Fitting a nanobody to a helical patch on an SRPBCC protein

The surface this nanobody covers is made of short stretches of helix and the loops beside them, where exposed nonpolar side chains lie among acidic residues and arginines. It belongs to an SRPBCC family protein from Actinomycetota. All structures and binding outcomes here are computational estimates, and none has been measured.

The target sequence: MAGGAVDFAVPAEAAYDFLVDPTQRPRWQSSLRAVELRDGWEPGDPVEAGLRWVDVTWPGLRPRMTLTRAERPGLWAESGEWGAFSADLTLTFTPRAAGCRVLADFEVRAAGRWSPLGRVATVAGVRPVLADLRRAARILGAA

The starting nanobody: EVQLVESGGGLVQAGGSLRLSCVASGITLSKNNMAWYRQPPGNERDWVATIFGDFISYADSVKGRFTVSRDNAKNTLYLQMNSLEPEDTATYYCWDNNQEIWGQGTLVTVSS

Predicted complex (target, then binder):
């Protein structure tokens, strides 16, 4: 597991709702060009565990994503799969007097002989994940 | 100078409706992260709703009953409050998260 924390200047509920919404992902995740919604979910529907979508990255990679936990406003988690790679991301939201703190924990794994690449990707992903969360914090707050 | 002025508060019976307005000057509302907060008597301010572009988020206690909206031509933020309960009694404040400015508030009293 790797990660870090980012402070948001909005309540945990607002941060949670923004970050968990698949249609908002391209606004804050710099690697994403778009998302493709699945399961008949439409914007405005409840965002619940089991929700699936596809992230569409700028290079054209299309990981399949599943929301695995949706415990508003304190925690949500997702998993992604692409080829031999899988990834888990958990965000934990702790209220503070002037907003909330968002703790990111994530891991990338690769199957079989590719296992060391998963560990490398986990370490290499720390800065991009935190940079994306800081972007979300700027979008939602006065920064 | 940036100012936010709330209006539309008053006394209403439980189950009733009110629409609050927040008129902004010195900013363009549609460009900012705007929110409604409320402060019940003797308590701290509680977040009610956020509107920022096409993103809208509500506190659990008001989901399905309250609707936030914006009229860009009038530079006005609205809070439509339906199915009001005595627990909704509070002074309601408009907040501009970018400017870090509060309005002066408008009192809503919900009687049983």
């Amino acid at each position: 597991m790797a990660g870090g924390a980012v402070d948001f200047a909005v309540p945990a509920e607002a941060a949670y709702d923004f970050l968990v919404d698949p249609t908002q992902r391209p606004r804050w995740q710099s690697s994403l060009r778009a998302v493709e919604l699945r399961d008949g979910w439409e914007p405005g529907d409840p965002v619940e565990a089991g929700l699936r979508w596809v992230d569409v990255t700028w290079p054209g990679l299309r990981p399949r994503m599943t929301l695995t936990r949706a415990e508003r406003p304190g925690l949500w988690a997702e998993s992604g799969e692409w080829g031999a790679f899988s990834a888990d991301l958990t965000l934990t939201f702790t209220p503070r007097a002037a907003g909330c703190r968002v703790l990111a924990d994530f891991e990338v794994r690769a199957a079989g002989r590719w296992s060391p690449l998963g560990r490398v990707a986990t370490v290499a992903g720390v800065r991009p994940v935190l940079a994306d969360l800081r972007r979300a914090a700027r979008i939602l707050g006065a920064a | 100078e940036v100012q936010l002025v709330e209006s539309g508060g008053g006394l209403v019976q439980a189950g009733g409706s009110l629409r609050l307005s927040c008129v902004a000057s010195g900013i363009t509302l549609s460009k900012n992260n705007m929110a409604w907060y409320r402060q019940p008597p003797g308590n701290e301010r509680d977040w009610v709703a956020t509107i920022f572009g096409d993103f809208i988020s509500y506190a659990d206690s008001v989901k399905g009953r309250f609707t936030v909206s914006r009229d860009n031509a009038k530079n006005t933020l609205y809070l439509q409050m339906n199915s009001l309960e005595p627990e909704d009694t509070a002074t309601y404040y408009c907040w501009d998260n970018n400017q870090e400015i509060w309005g002066q508030g408008t009192l809503v009293t919900v009687s049983s």

Numbering runs sequentially along each chain rather than following an antibody scheme. On the target, E13, A14, D17, F18, Q24, R27, I139 and L140 lie in helices, while A9, V10, P11, R72 and G141 lie in loops. The nanobody meets them with its three binding loops, CDR1 to CDR3, and part of its framework. Framework residue W47 rests on the target's P11, E13 and A14, and framework D60 forms a salt bridge with the target's R72. Every change below is made to the nanobody.

The first design makes the change F52Y in CDR2, where the phenylalanine packs against the target's I139. Predicted binding is about the same, so the starting design stays. The tyrosine keeps I139 and both touches and hydrogen-bonds to the target's R27. However, the nanobody's D54 loses its salt bridge to that arginine, and its F55 loses contact with L140. The gains and losses probably cancel.

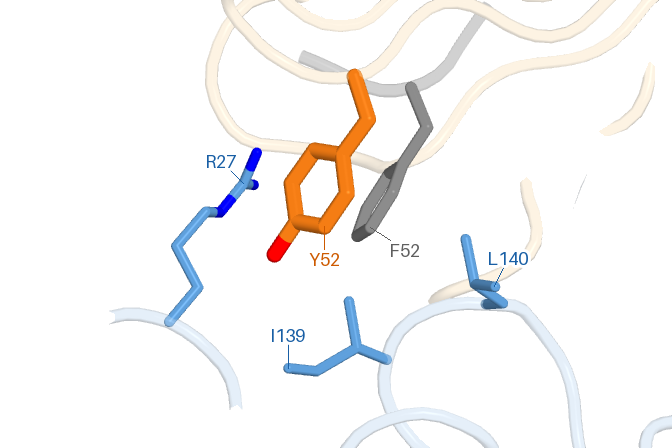
F52Y beside the target's R27, I139 and L140, with the old side chain in gray, the new one in orange and target residues in blue. Dashes in these pictures mark polar contacts in a single prediction; the text goes by what most predictions agree on, which may be fewer bonds.

Next comes F52L+S57G+N98E. Besides the F52 contact with I139, this involves S57 in CDR2, which hydrogen-bonds to the target's D17, and N98 in CDR3, which grazes G141 and A142. The design scores below the start, and no reliable binding pose emerges. Glycine cannot supply serine's side-chain hydrogen bond and may loosen the loop, but the three changes cannot be judged separately here.

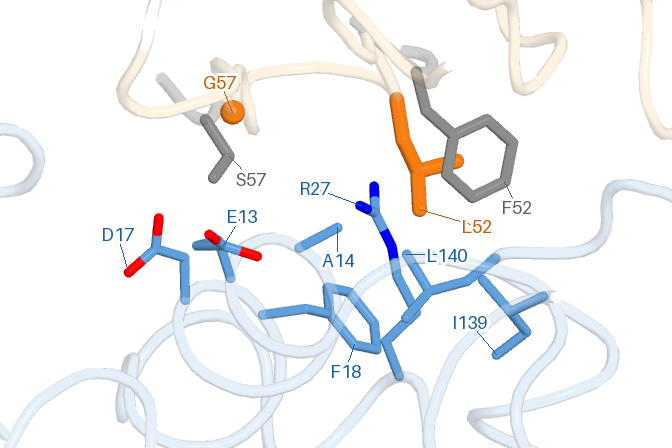
F52L and S57G with nearby target residues, including D17, R27 and I139.

F55V replaces a CDR2 ring that lies against the target's D17, F18, Q24 and L140. This is expected to be a much weaker binder, and the model cannot place it with confidence. A short, branched valine probably cannot cover the surface that the broad phenylalanine does.

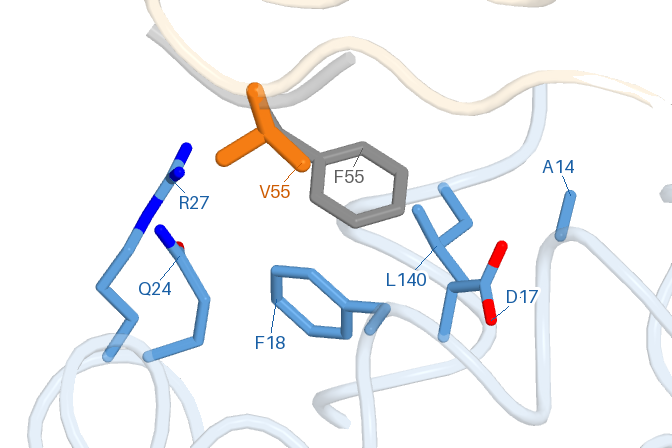
F55V laid onto the earlier design's pose, near the target's D17, F18, Q24 and L140.

F55S+Y58W+N98F changes the same ring, the lightly touching N98, and Y58 in CDR2, whose backbone hydrogen-bonds to the target's R72. Predicted binding is far weaker, with no dependable pose. Putting a small polar serine in place of F55 is a plausible cause, given the valine result, though the new aromatic residues could also contribute.

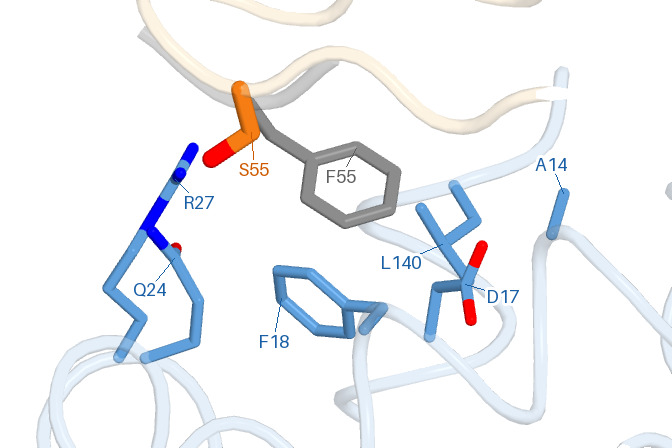
F55S laid onto the earlier design's pose, facing the target's D17, F18, Q24 and L140.

In N33W+T50S+S57G, the CDR1 asparagine being replaced sits against the target's L140 and hydrogen-bonds to its backbone. T50 in CDR2 only brushes A14, and S57 bonds to D17. The combination is predicted to destabilize the complex greatly, and its placement is uncertain. Tryptophan may be too bulky here, and the loss of the serine at 57 may matter too, but neither is isolated.

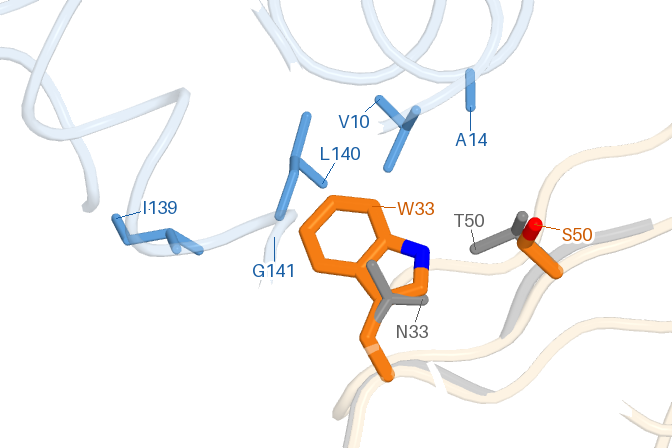
N33W and T50S laid onto the earlier design's pose, near the target's V10, A14 and L140.

The next design is F52L alone, exchanging the ring that touches I139 for an aliphatic side chain. It is a far better predicted binder and becomes the best design so far. Leucine packs against both I139 and R27 of the target, and the nanobody's N97, in CDR3, gains contact with G141. The smaller, more flexible side chain likely fits between the isoleucine and the arginine better than a flat ring. This also suggests that the earlier triple change suffered from S57G, N98E or both.

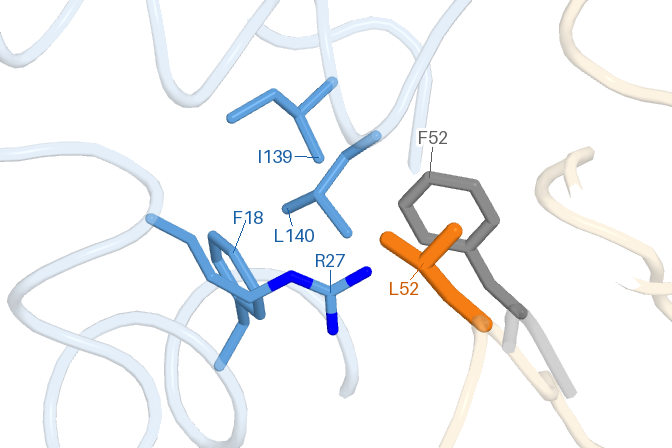
F52L among the target's F18, R27, I139 and L140.

With L52 carried forward, F55P replaces the phenylalanine that now touches the target's D17, F18 and Q24. The design scores far below the best so far and yields no trustworthy pose. Proline removes the aromatic surface and constrains the backbone, either of which could upset CDR2.

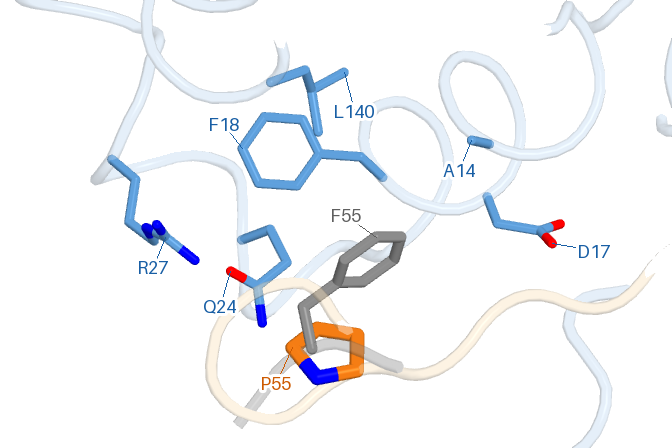
F55P near the target's D17, F18, Q24 and L140.

T28I changes a CDR1 residue with no consistent target contact. Predicted binding is essentially unchanged, and the change is not kept. Isoleucine makes no lasting contact either, so its extra nonpolar surface presumably has nothing to meet.

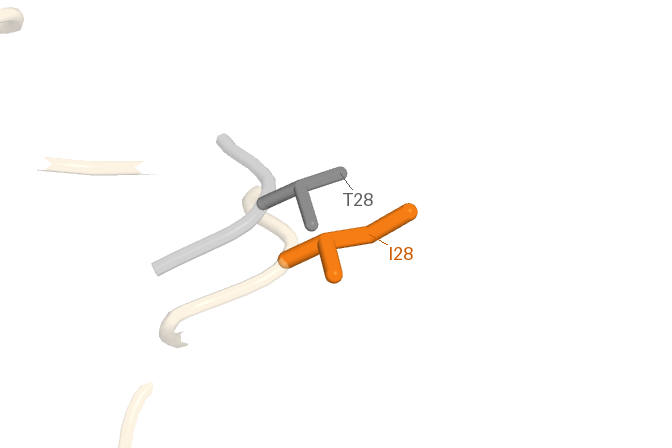
T28I, with no target residue close enough to be drawn.

T50N swaps the threonine that brushes the target's A14 for an amide. It is predicted to stabilize the complex and joins L52 in the best design so far. The asparagine lightly touches V10, P11 and A14. Meanwhile the nanobody's N97 gives up its G141 contact and gains a hydrogen bond to the backbone of the target's A9. The benefit may therefore be indirect, coming from a shift in how CDR3 sits.

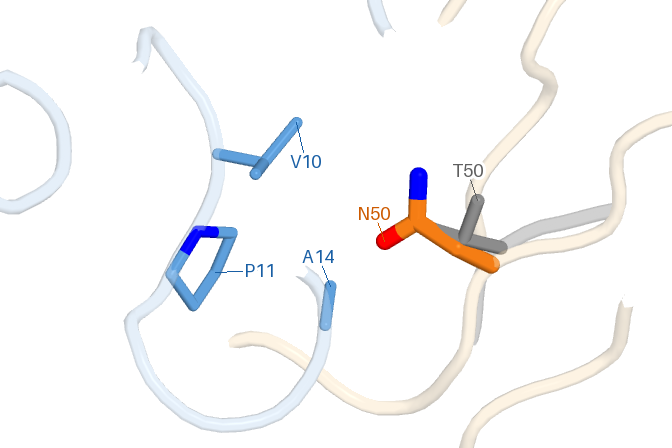
T50N beside the target's V10, P11 and A14.

N33V replaces the asparagine that packs on the target's L140 and bonds to its backbone. The result is a much poorer predicted binder. Valine still touches L140 but has no polar group for the hydrogen bond. The nanobody also loses hydrogen bonds from D54 to Q24 and from N97 to the A9 backbone. In this setting, the cost seems to involve a wider disturbance of the interface.

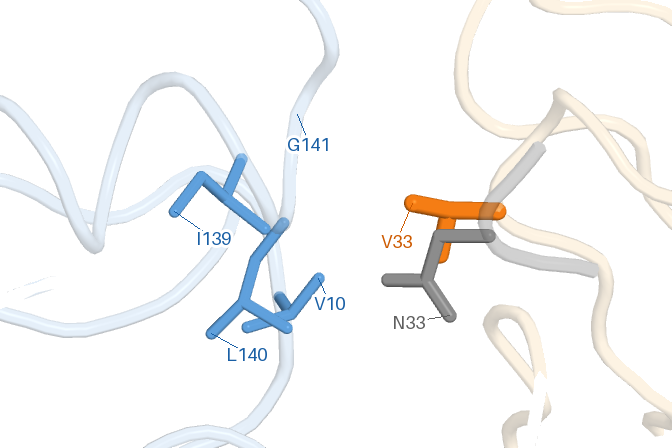
N33V near the target's V10, I139, L140 and G141.

F55Y+Y58V+N97Y alters the ring on D17, F18 and Q24, the residue whose backbone bonds to R72, and the asparagine that bonds to the target backbone at A9 and L140. Predicted binding is much weaker, and no convincing pose is found. Tyrosine is unlikely to reproduce the compact amide's bonding at 97, but this design cannot show which change is responsible.

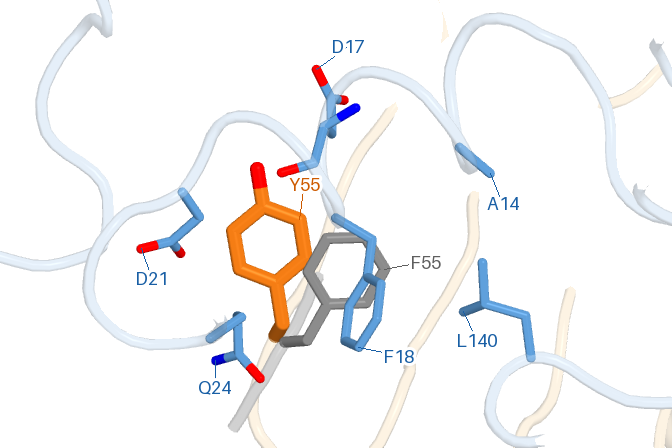
F55Y laid onto the earlier design's pose, near the target's D17, F18, D21 and Q24.

L52Y puts a ring back where leucine lies against the target's R27 and I139. It scores far below the best design so far. Tyrosine touches the same residues, so the contacts alone do not explain the drop. Since tyrosine earlier performed like phenylalanine, shape is the likely reason: leucine seems to fit this space better than either ring.

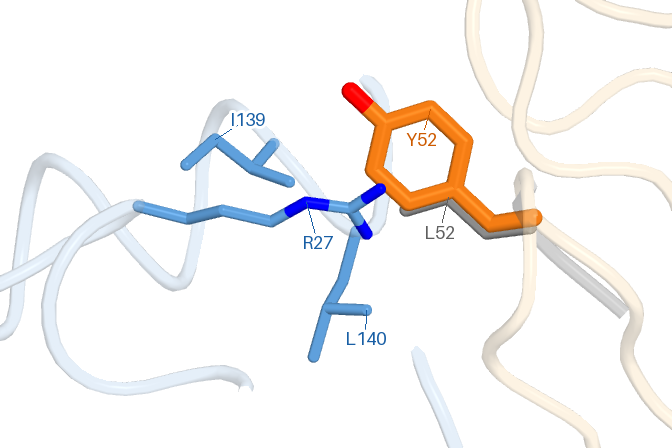
L52Y with the target's R27, I139 and L140.

L29I changes another CDR1 residue that makes no regular contact with the target. The design scores level with the best so far and is set aside. Isoleucine also stays clear of the target, which probably explains the lack of effect.

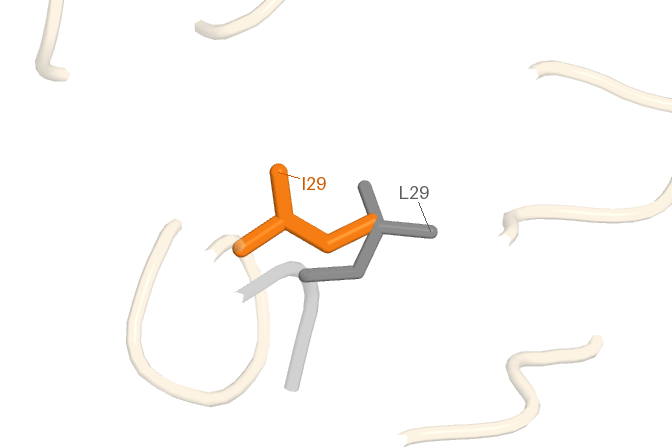
L29I, with no target residue near enough to appear.

N50V replaces the amide that skims the target's V10, P11 and A14. This is expected to be a far weaker binder. Valine grazes only A14, and the nanobody's N97 trades its A9 hydrogen bond for contact with G141. The nanobody's D60 also comes close to the target's E13, pairing like charges. A purely nonpolar residue at 50 may favor a less suitable seating of the nanobody.

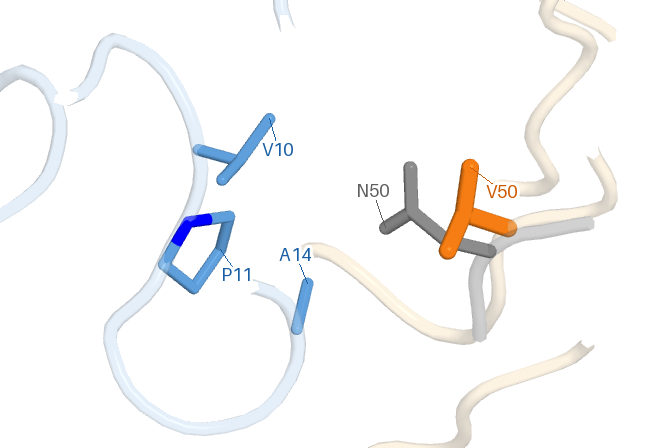
N50V next to the target's V10, P11 and A14.

N33V+N50T+E100K removes the asparagine bonded to L140, restores threonine at the light contact with V10, P11 and A14, and reverses the charge of a CDR3 residue that has no stable target contact. Predicted binding is stronger, and all three changes are kept. V33 packs on L140, T50 packs on A14, and K100 just reaches A9. The nanobody's N97 keeps the A9 hydrogen bond that it lost with N33V alone. Valine at 33 thus appears to depend on its context, though the contacts do not reveal whether T50, K100 or both make the difference.

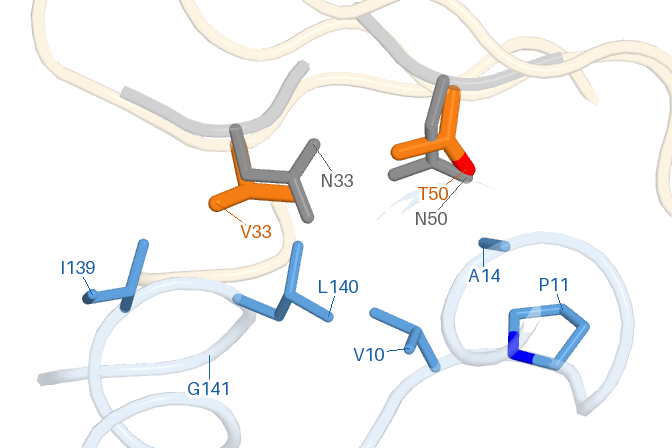
N33V and N50T with target residues including V10, P11, A14 and L140.

That design is the best overall. It differs from the start by N33V+F52L+E100K, has a confidently modelled interface, and is a far better predicted binder.

The final nanobody: EVQLVESGGGLVQAGGSLRLSCVASGITLSKNVMAWYRQPPGNERDWVATILGDFISYADSVKGRFTVSRDNAKNTLYLQMNSLEPEDTATYYCWDNNQKIWGQGTLVTVSS

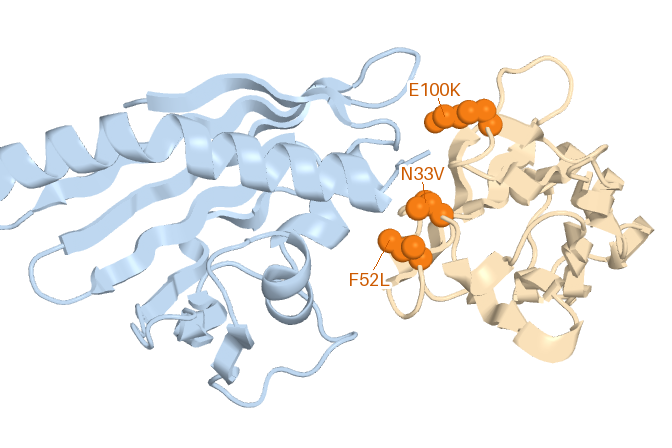
The whole final complex, with the target in pale blue, the nanobody in pale orange and side chains that differ from the start as orange spheres.

For this target, the predictions favor leucine at nanobody position 52 against I139, and phenylalanine at 55 against D17 and F18. They favor keeping S57 bonded to the target's D17 and N97 bonded to its backbone at A9 and L140, although these residues were only changed alongside others. The nanobody's W47 on the target's P11, E13 and A14, and its D60 and Y58 backbone at R72, complete the modelled interface.

Positions 33 and 50 are best chosen together, with a compact residue against L140 and a small polar one near A14. The predictions support N33 with N50 and, more strongly, V33 with T50 in the presence of K100. They argue against rings at 52, valine or proline at 55, valine at 50, and V33 paired with N50 on its own. The changes tried at 28 and 29, away from the target, offer no predicted gain.